# Designing a minibinder against a Bacillota serine acetyltransferase

An exposed β-strand asks two things of a binding partner. Its backbone amides and carbonyls need hydrogen bonds in the right register, and its side chains, which point to alternate faces of the sheet, need suitable neighbours on both sides. This site on a serine acetyltransferase from Bacillota presented such strands, with lysines set among phenylalanines, leucines and a methionine.

Target sequence: MKYDNKFKLFFKMLFRKHLIKKYNCSIGISAKVGNGLSTPHCFSIVIGKGVILGNNCTVFHNVTLGQNKDKYPIIGNNVIIYSGAKIIGNVRVGDNAIIGANAVVTKNVPKNAIVGGVPAKIIKYRGDKDGFY

Starting binder, 94 residues: MTKEEMMESFRKIMELLKNGTDEEVEAVLDEMADKYEGHKNPALIQAELGEDGKPKITLFAVKISDEGGFKFNQIAVIESEEQVEAAAEALLAQ

Folding the sequences together gives this model.
């Protein structure tokens, strides 16, 4: 019966115990992640159940990707999420977007957009890296 | 953890995803984590049962920088028995 084949997802970190202690890492991942996920500082990161991360994303510390009313973020490819950002609920973040530090994102972010603030608003769009950074 | 033990664990997980309880899947994953303790390089195992009823295991190598950052690089996927040995070899090689 098709109702008997519900989606299930399990994670297990296969670590030598001394590495956990050495890096004081605290990261909770209950979501489907893409290839190439990078967490430059691996503490206080929560990627909640139902979240989908595309490939080659970067997620800094103190980031929460969480639900609101059983809706979850869907994050595109090559997204950078700076420290302290919160992305909550039924939000789509387009490819190559940049989420600024401590931003609170509750609305869709277009591809290539740079957003910041509480609530997050578009600051500008990515162009040539040499021209904008 | 030997190649043969990895292969056996992957087979158990694939079967339990379809026909077992969540607790049974988690128990095998916990056993793998305990046996993996002696290996040099960390990894992540992701086990899932899709909406189509098909089980899948994805393995990631975890690279750790001197600053303590993590990078998760996919090294293997198991969707059927034919992929079990290659996945175990990939996990051992990293």

The binder's first strand paired with the target from Lys8 to Leu14, and its third strand paired with target Gly36 to Pro40. Its second helix lay across target Phe10, Lys12 and Leu14. Each candidate carried one edit to the template, meaning the leading design at that point, and was compared with it. All structures and binding effects described here were computed, not measured.

## Second helix and third strand

D30L, in the binder's second helix, came out ahead in the prediction. Asp30 had formed a salt bridge with target Lys12, whereas the leucine only grazed that lysine. Giving up an ion pair does not explain a gain, although exposed salt bridges are often worth little and leucine suits a helix better than aspartate does. This candidate became the template.

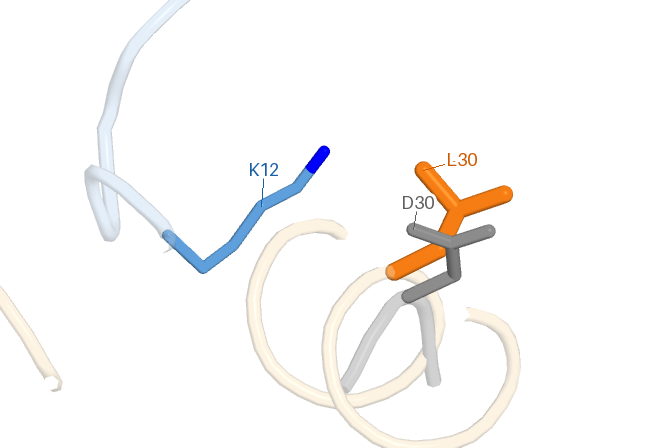
D30L beside target Lys12, with the old side chain in gray, the new one in orange and target residues in blue. Throughout, dashed lines are the polar contacts of just the one model drawn; the description keeps to bonds found in a majority of the models.

F70N, on the third strand, reduced predicted binding. The phenylalanine had rested against target Phe15, Cys25, Ile27 and Cys42, and of these the asparagine reached only Cys42. Backbone pairing with target Thr39 survived. A polar amide was probably a poor match for such nonpolar surroundings, and the template kept Phe70.

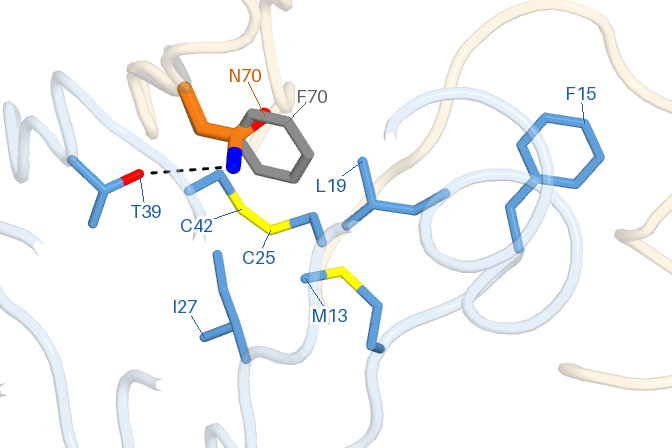
F70N with target Phe15, Cys25, Ile27, Thr39 and Cys42.

## The central strands and adjoining loop

With F60W, on the second strand, computed binding went down sharply. Phe60 had lain against target Val33 and Gly34. The tryptophan candidate could not be placed reliably on the target, so its contacts are unknown. The larger indole may not have fitted, and the edit was dropped.

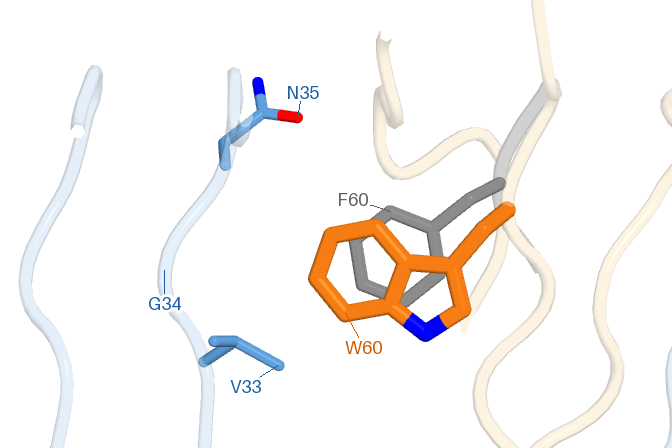
F60W with target Val33, Gly34 and Asn35.

E48W, on the first strand, left predicted binding essentially unchanged. Glu48 had touched target Leu9 and formed a salt bridge with Lys32, while the tryptophan leaned on both residues. Contact with the lysine's hydrocarbon chain may have made up for the lost charge pair. The template stayed as it was.

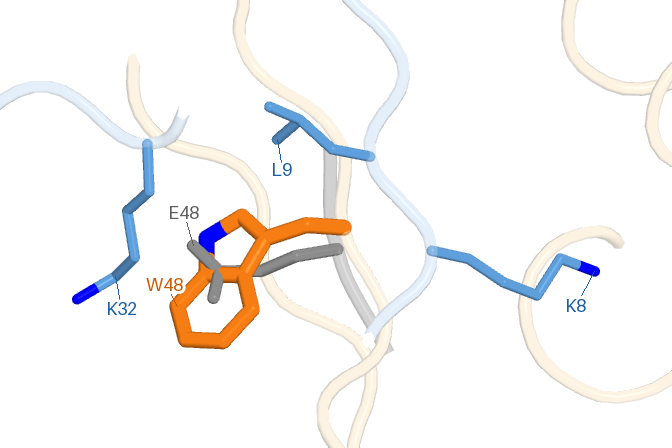
E48W with target Lys8, Leu9 and Lys32.

F60Y produced a predicted loss. The tyrosine kept the contact with target Val33 and added a hydrogen bond to its backbone, but no longer touched Gly34. Binder Gln46 also lost touch with target Lys32, while binder Gly69 gained backbone pairing with Pro40. The new bonds may not have repaid the cost of taking a hydroxyl out of water, and the edit was set aside.

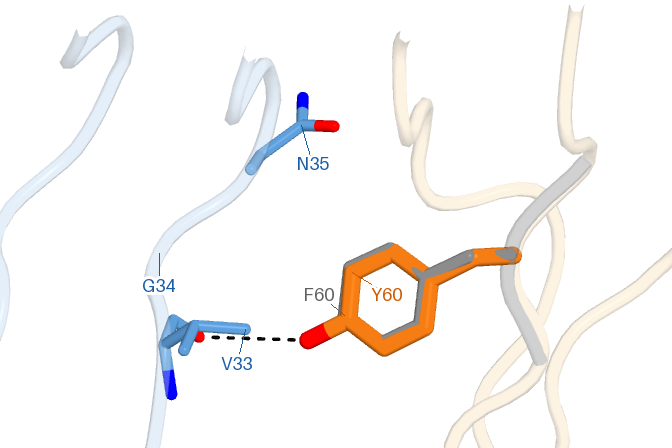
F60Y with target Val33, Gly34 and Asn35.

E51M, in the loop after the first strand, made no real difference to computed binding. Glu51 had only brushed target Asp4, Lys6 and Phe7. The methionine settled against Phe7, and its backbone formed a hydrogen bond with target Asn5. These contacts at the rim apparently counted for little, and Glu51 was retained.

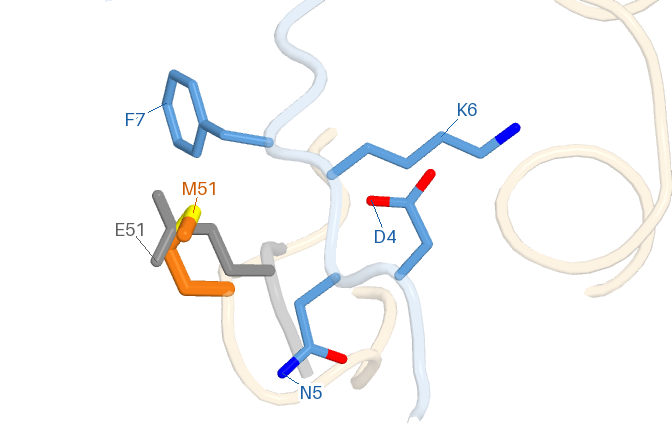
E51M with target Asp4, Asn5, Lys6 and Phe7.

Q46I, in the middle of the first strand, made the modelled interaction much weaker. Gln46 had touched target Phe11 and Lys32 and hydrogen-bonded to the backbone of Val33. Isoleucine is shorter, branches close to the backbone and has no side-chain group for that bond. No dependable pose emerged, so this explanation remains tentative. The edit was discarded.

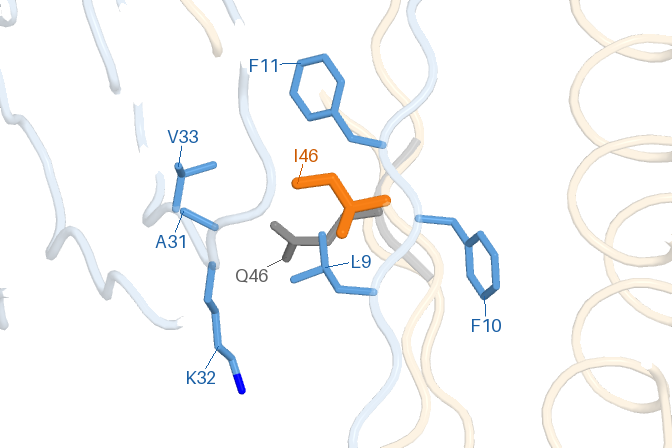
Q46I with target Leu9, Phe11, Lys32 and Val33.

## The second and third strands and the helix end

F70L improved predicted binding. The leucine kept the backbone pairing with target Thr39 and the contact with Cys42, but gave up Phe15, Cys25 and Ile27. Elsewhere, binder Tyr36 and Glu37 gained contact with target Phe15, and Glu37 hydrogen-bonded to the backbone of Arg16.

Asparagine had made the same direct contacts at position 70 and lost ground, so the nature of the side chain seemed to matter. A smaller but still nonpolar residue may have let the neighbouring surfaces settle together. This candidate, carrying D30L and F70L, became the template.

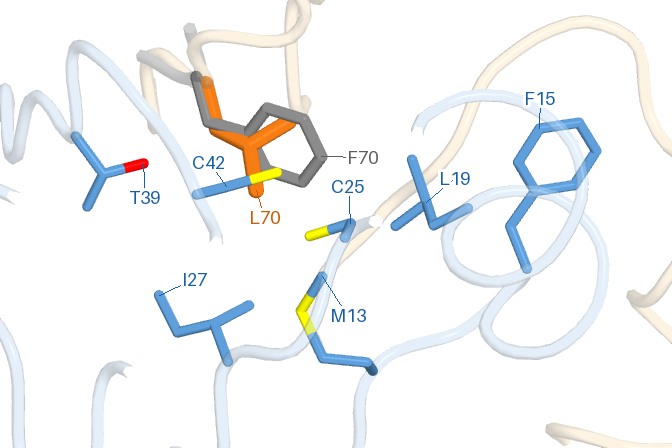
F70L with target Phe15, Cys25, Ile27, Thr39 and Cys42.

F60Y, made on this new template, came out far behind in the prediction. Both rings touched target Val33, and the tyrosine again added a hydrogen bond to its backbone. Binder Leu70 also picked up target Ile27. These added contacts do not explain the loss, though a poorly accommodated hydroxyl would fit both tyrosine results. Phe60 stayed.

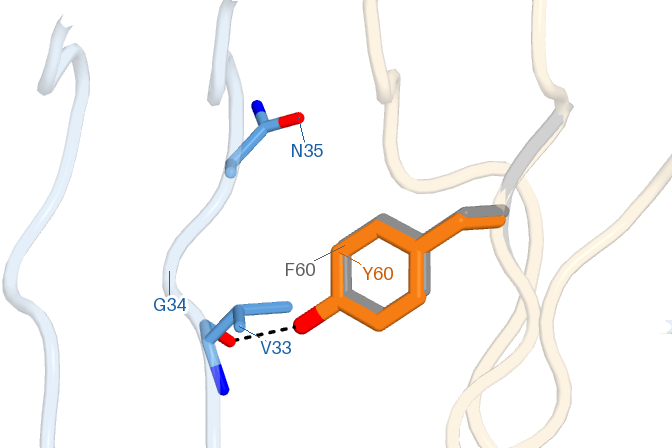
F60Y in the Leu70 template, with target Val33, Gly34 and Asn35.

With F60H, computed binding went down. The histidine only skimmed target Val33, Gly34 and Asn35, where phenylalanine had sat firmly against Val33. Binder Gln46 lost target Leu9, and binder Glu37 lost hydrogen bonds to the Arg16 and His18 backbones. Together with tryptophan and tyrosine, this suggested a preference for a wholly nonpolar ring of phenylalanine's size. The edit was not kept.

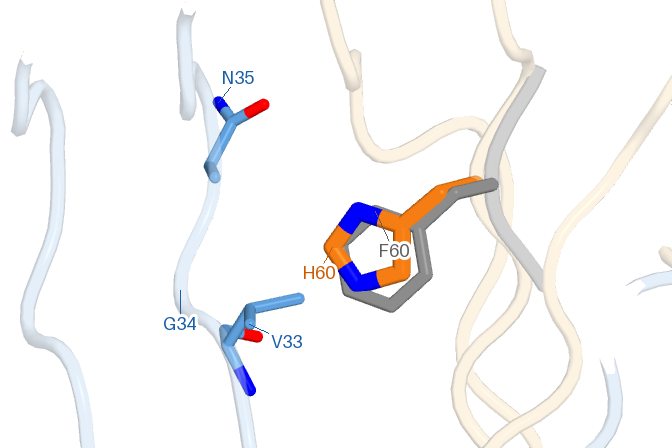
F60H with target Val33, Gly34 and Asn35.

L70I weakened the modelled interaction. Like leucine, the isoleucine paired with target Thr39 and touched Cys42, but binder Glu37 lost its hydrogen bonds to the target backbone from Arg16 to His18. Since the two side chains are isomers, shape was the likely cause, with isoleucine branching nearer the backbone. Leu70 remained.

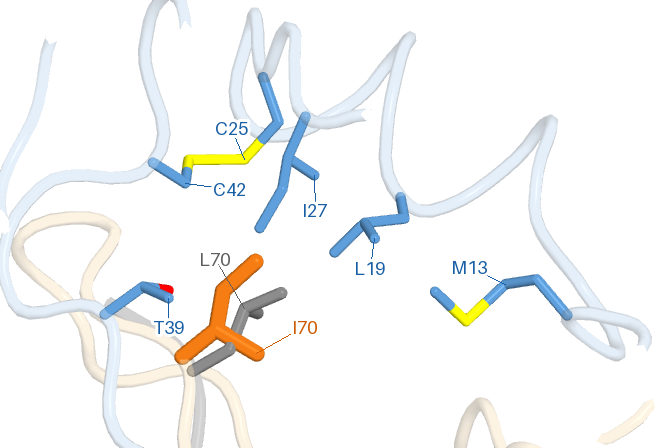
L70I with target Cys25, Ile27, Thr39 and Cys42.

Y36D, near the end of the second helix, brought a predicted loss. Tyr36 had covered target Leu14 and Phe15. The aspartate kept Phe15 and hydrogen-bonded to the backbone of Lys17, but left Leu14, while binder Glu37 lost its hold on Arg16 and Lys17. Binder Leu70 and Leu91 gained contacts with target Leu19 and Phe15, respectively. A short, charged side chain was probably poor cover for this greasy patch, and the edit was dropped.

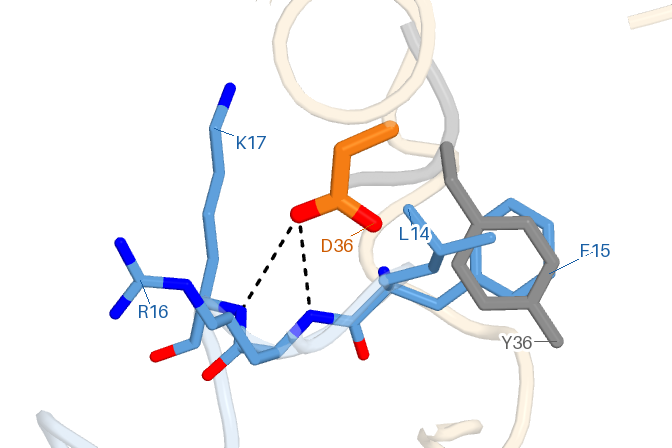
Y36D with target Leu14, Phe15, Arg16 and Lys17.

L70K caused a large drop in computed binding. The lysine preserved the contacts with target Thr39 and Cys42 and added a hydrogen bond to the backbone of Tyr23. Binder Val62 gained target Met13, but binder Glu37 lost Phe15 and its bonds to Arg16 and His18. Placing a charge among nonpolar residues plausibly cost more than the new bond returned. The template kept its leucine.

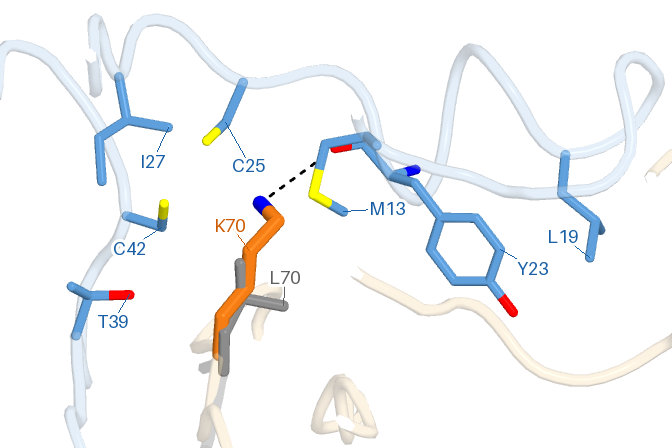
L70K with target Leu19, Tyr23, Cys25, Thr39 and Cys42.

## Along the target strand from Phe10 onward

Predicted binding was about the same after M32S, in the second helix. Met32 had touched target Leu14, while the serine made no lasting contact with the target, and binder Tyr36 slipped off Phe15. The methionine thus appeared dispensable, perhaps because other binder residues also covered Leu14. The edit was not carried forward.

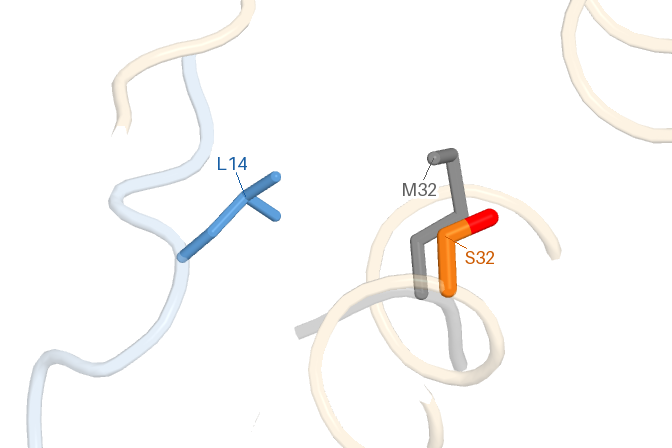
M32S with target Leu14.

A47F, on the first strand, came out level in the prediction. Both residues paired through the backbone with target Phe10, and the new ring also met the Phe10 side chain. However, binder Glu26 and Leu29 lost contact with Phe10, and binder Ala33 with Lys12. The ring seemed to trade the helix's contacts for its own, and Ala47 was retained.

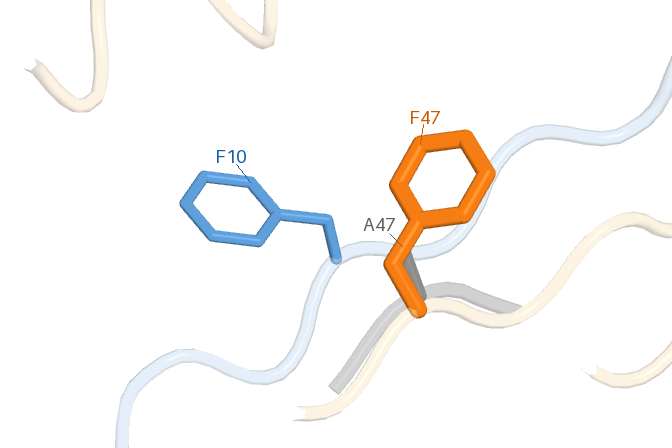
A47F with target Phe10.

L29F, in the second helix, gave neither a predicted gain nor a clear loss. Leu29 had lain against target Phe10 and Lys12, and the phenylalanine reached Phe11 as well. Binder Glu37 lost its bonds to the Arg16 and His18 backbones. Either nonpolar side chain apparently served here, so the template was unchanged.

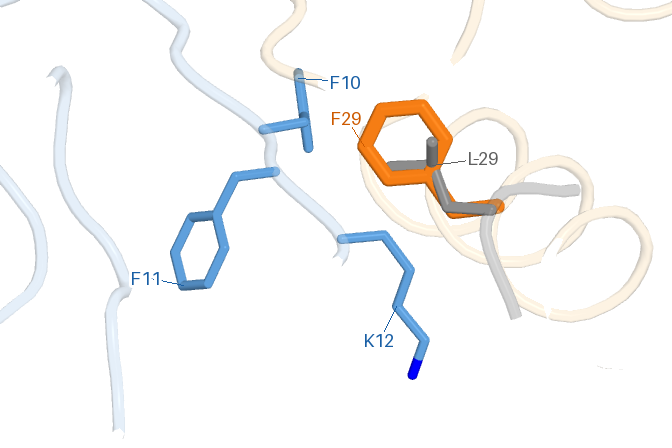
L29F with target Phe10, Phe11 and Lys12.

L44A, on the first strand, made the modelled interaction much stronger. Leu44 had touched target Phe11 and Met13, and the alanine kept only Phe11. Around it, binder Phe60 gained contact with Phe11, binder Ala47 met the Phe10 side chain, and the backbone of binder Leu17 hydrogen-bonded to target Lys8. Binder Tyr36 and Glu37 lost Phe15, and Glu37 lost its bond to Arg16.

The leucine had probably crowded the interface, and trimming it may have let the binder seat more closely around Phe10 and Phe11. This candidate became the template, adding L44A to D30L and F70L.

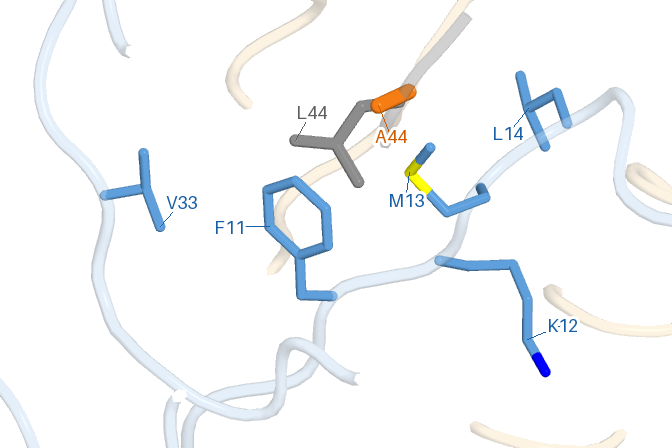
L44A with target Phe11, Met13 and Val33.

A47F, made on the Ala44 template, reduced predicted binding. Alanine now already touched target Phe10, so the ring added no new partner. Binder Leu17 lost its bond to target Lys8, and binder Ala43 lost its side-chain contact with Leu14. Bulk that had been tolerated earlier perhaps no longer fitted the shifted interface. The edit was set aside.

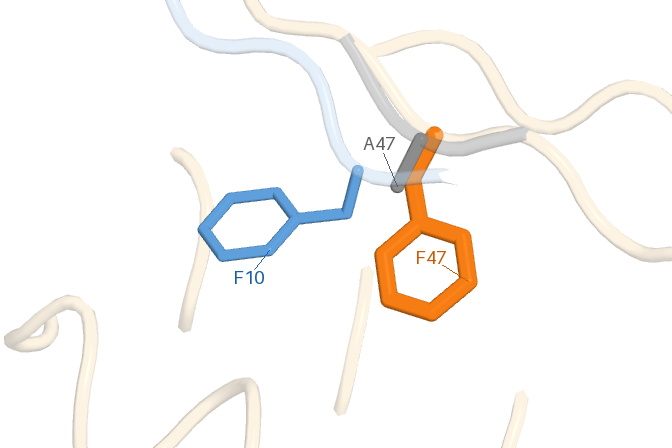
A47F in the Ala44 template, with target Phe10.

E37I, at the end of the second helix, left computed binding much as it was. Glu37 had rested against target Lys17, whereas the isoleucine made a hydrogen bond to Arg16 through its own backbone. Binder Leu70 also gained target Ile27. The carboxylate appeared unnecessary in this template, which argues for caution in attributing earlier outcomes to its hydrogen bonds. Glu37 stayed.

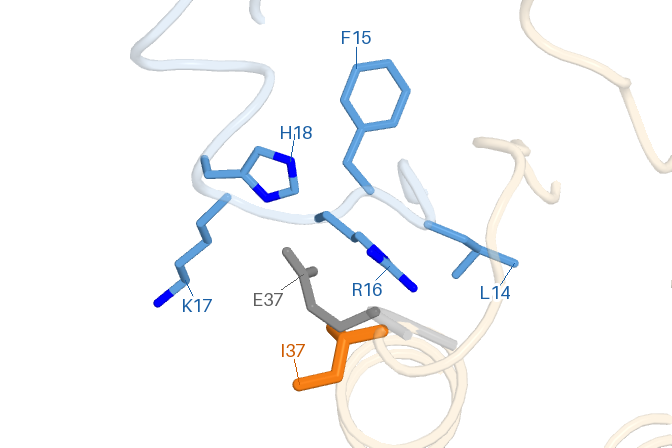
E37I with target Phe15, Arg16, Lys17 and His18.

## The complex as a whole

The best design overall carried D30L, L44A and F70L. It came out far ahead of the starting binder in the prediction, and its interface was modelled with confidence.

Final sequence: MTKEEMMESFRKIMELLKNGTDEEVEAVLLEMADKYEGHKNPAAIQAELGEDGKPKITLFAVKISDEGGLKFNQIAVIESEEQVEAAAEALLAQ

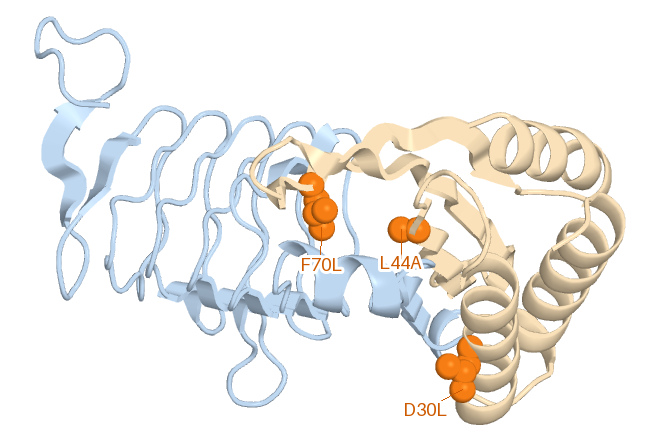
The whole final complex, with the target in pale blue, the binder in pale orange and the side chains that differ from the start as orange spheres.

## What this target wants from a binder

The predictions favored a binder built on two stretches of backbone pairing. Binder Ala43, Ile45, Ala47 and Leu49 paired with target Leu14, Lys12, Phe10 and Lys8, while binder Leu70 and Phe72 paired with target Thr39, Leu37 and Gly36. Binder Leu17, Val25 and Leu29 gave target Phe10 nonpolar cover, and Phe72 lay against target Phe11, Met13 and Ile29, although of these side chains only Leu29 was varied.

Within that frame, the predictions favored alanine at binder position 44 and, alongside it, alanine at 47. They preferred glutamine to isoleucine at 46, probably for its bond to the target Val33 backbone, and tyrosine to aspartate at 36, over target Leu14. Position 60 did best with phenylalanine and position 70 with leucine. Leucine was also preferred at 30, despite the lost salt bridge, while positions 29, 32, 37, 48 and 51 tolerated the edits tried.

The computed results argued against extra bulk at 44 and 47, larger or more polar rings at 60, and polar, charged or β-branched side chains at 70. Near the target's nonpolar patches, a well-fitting shape seemed to matter more to predicted binding than an added hydrogen bond.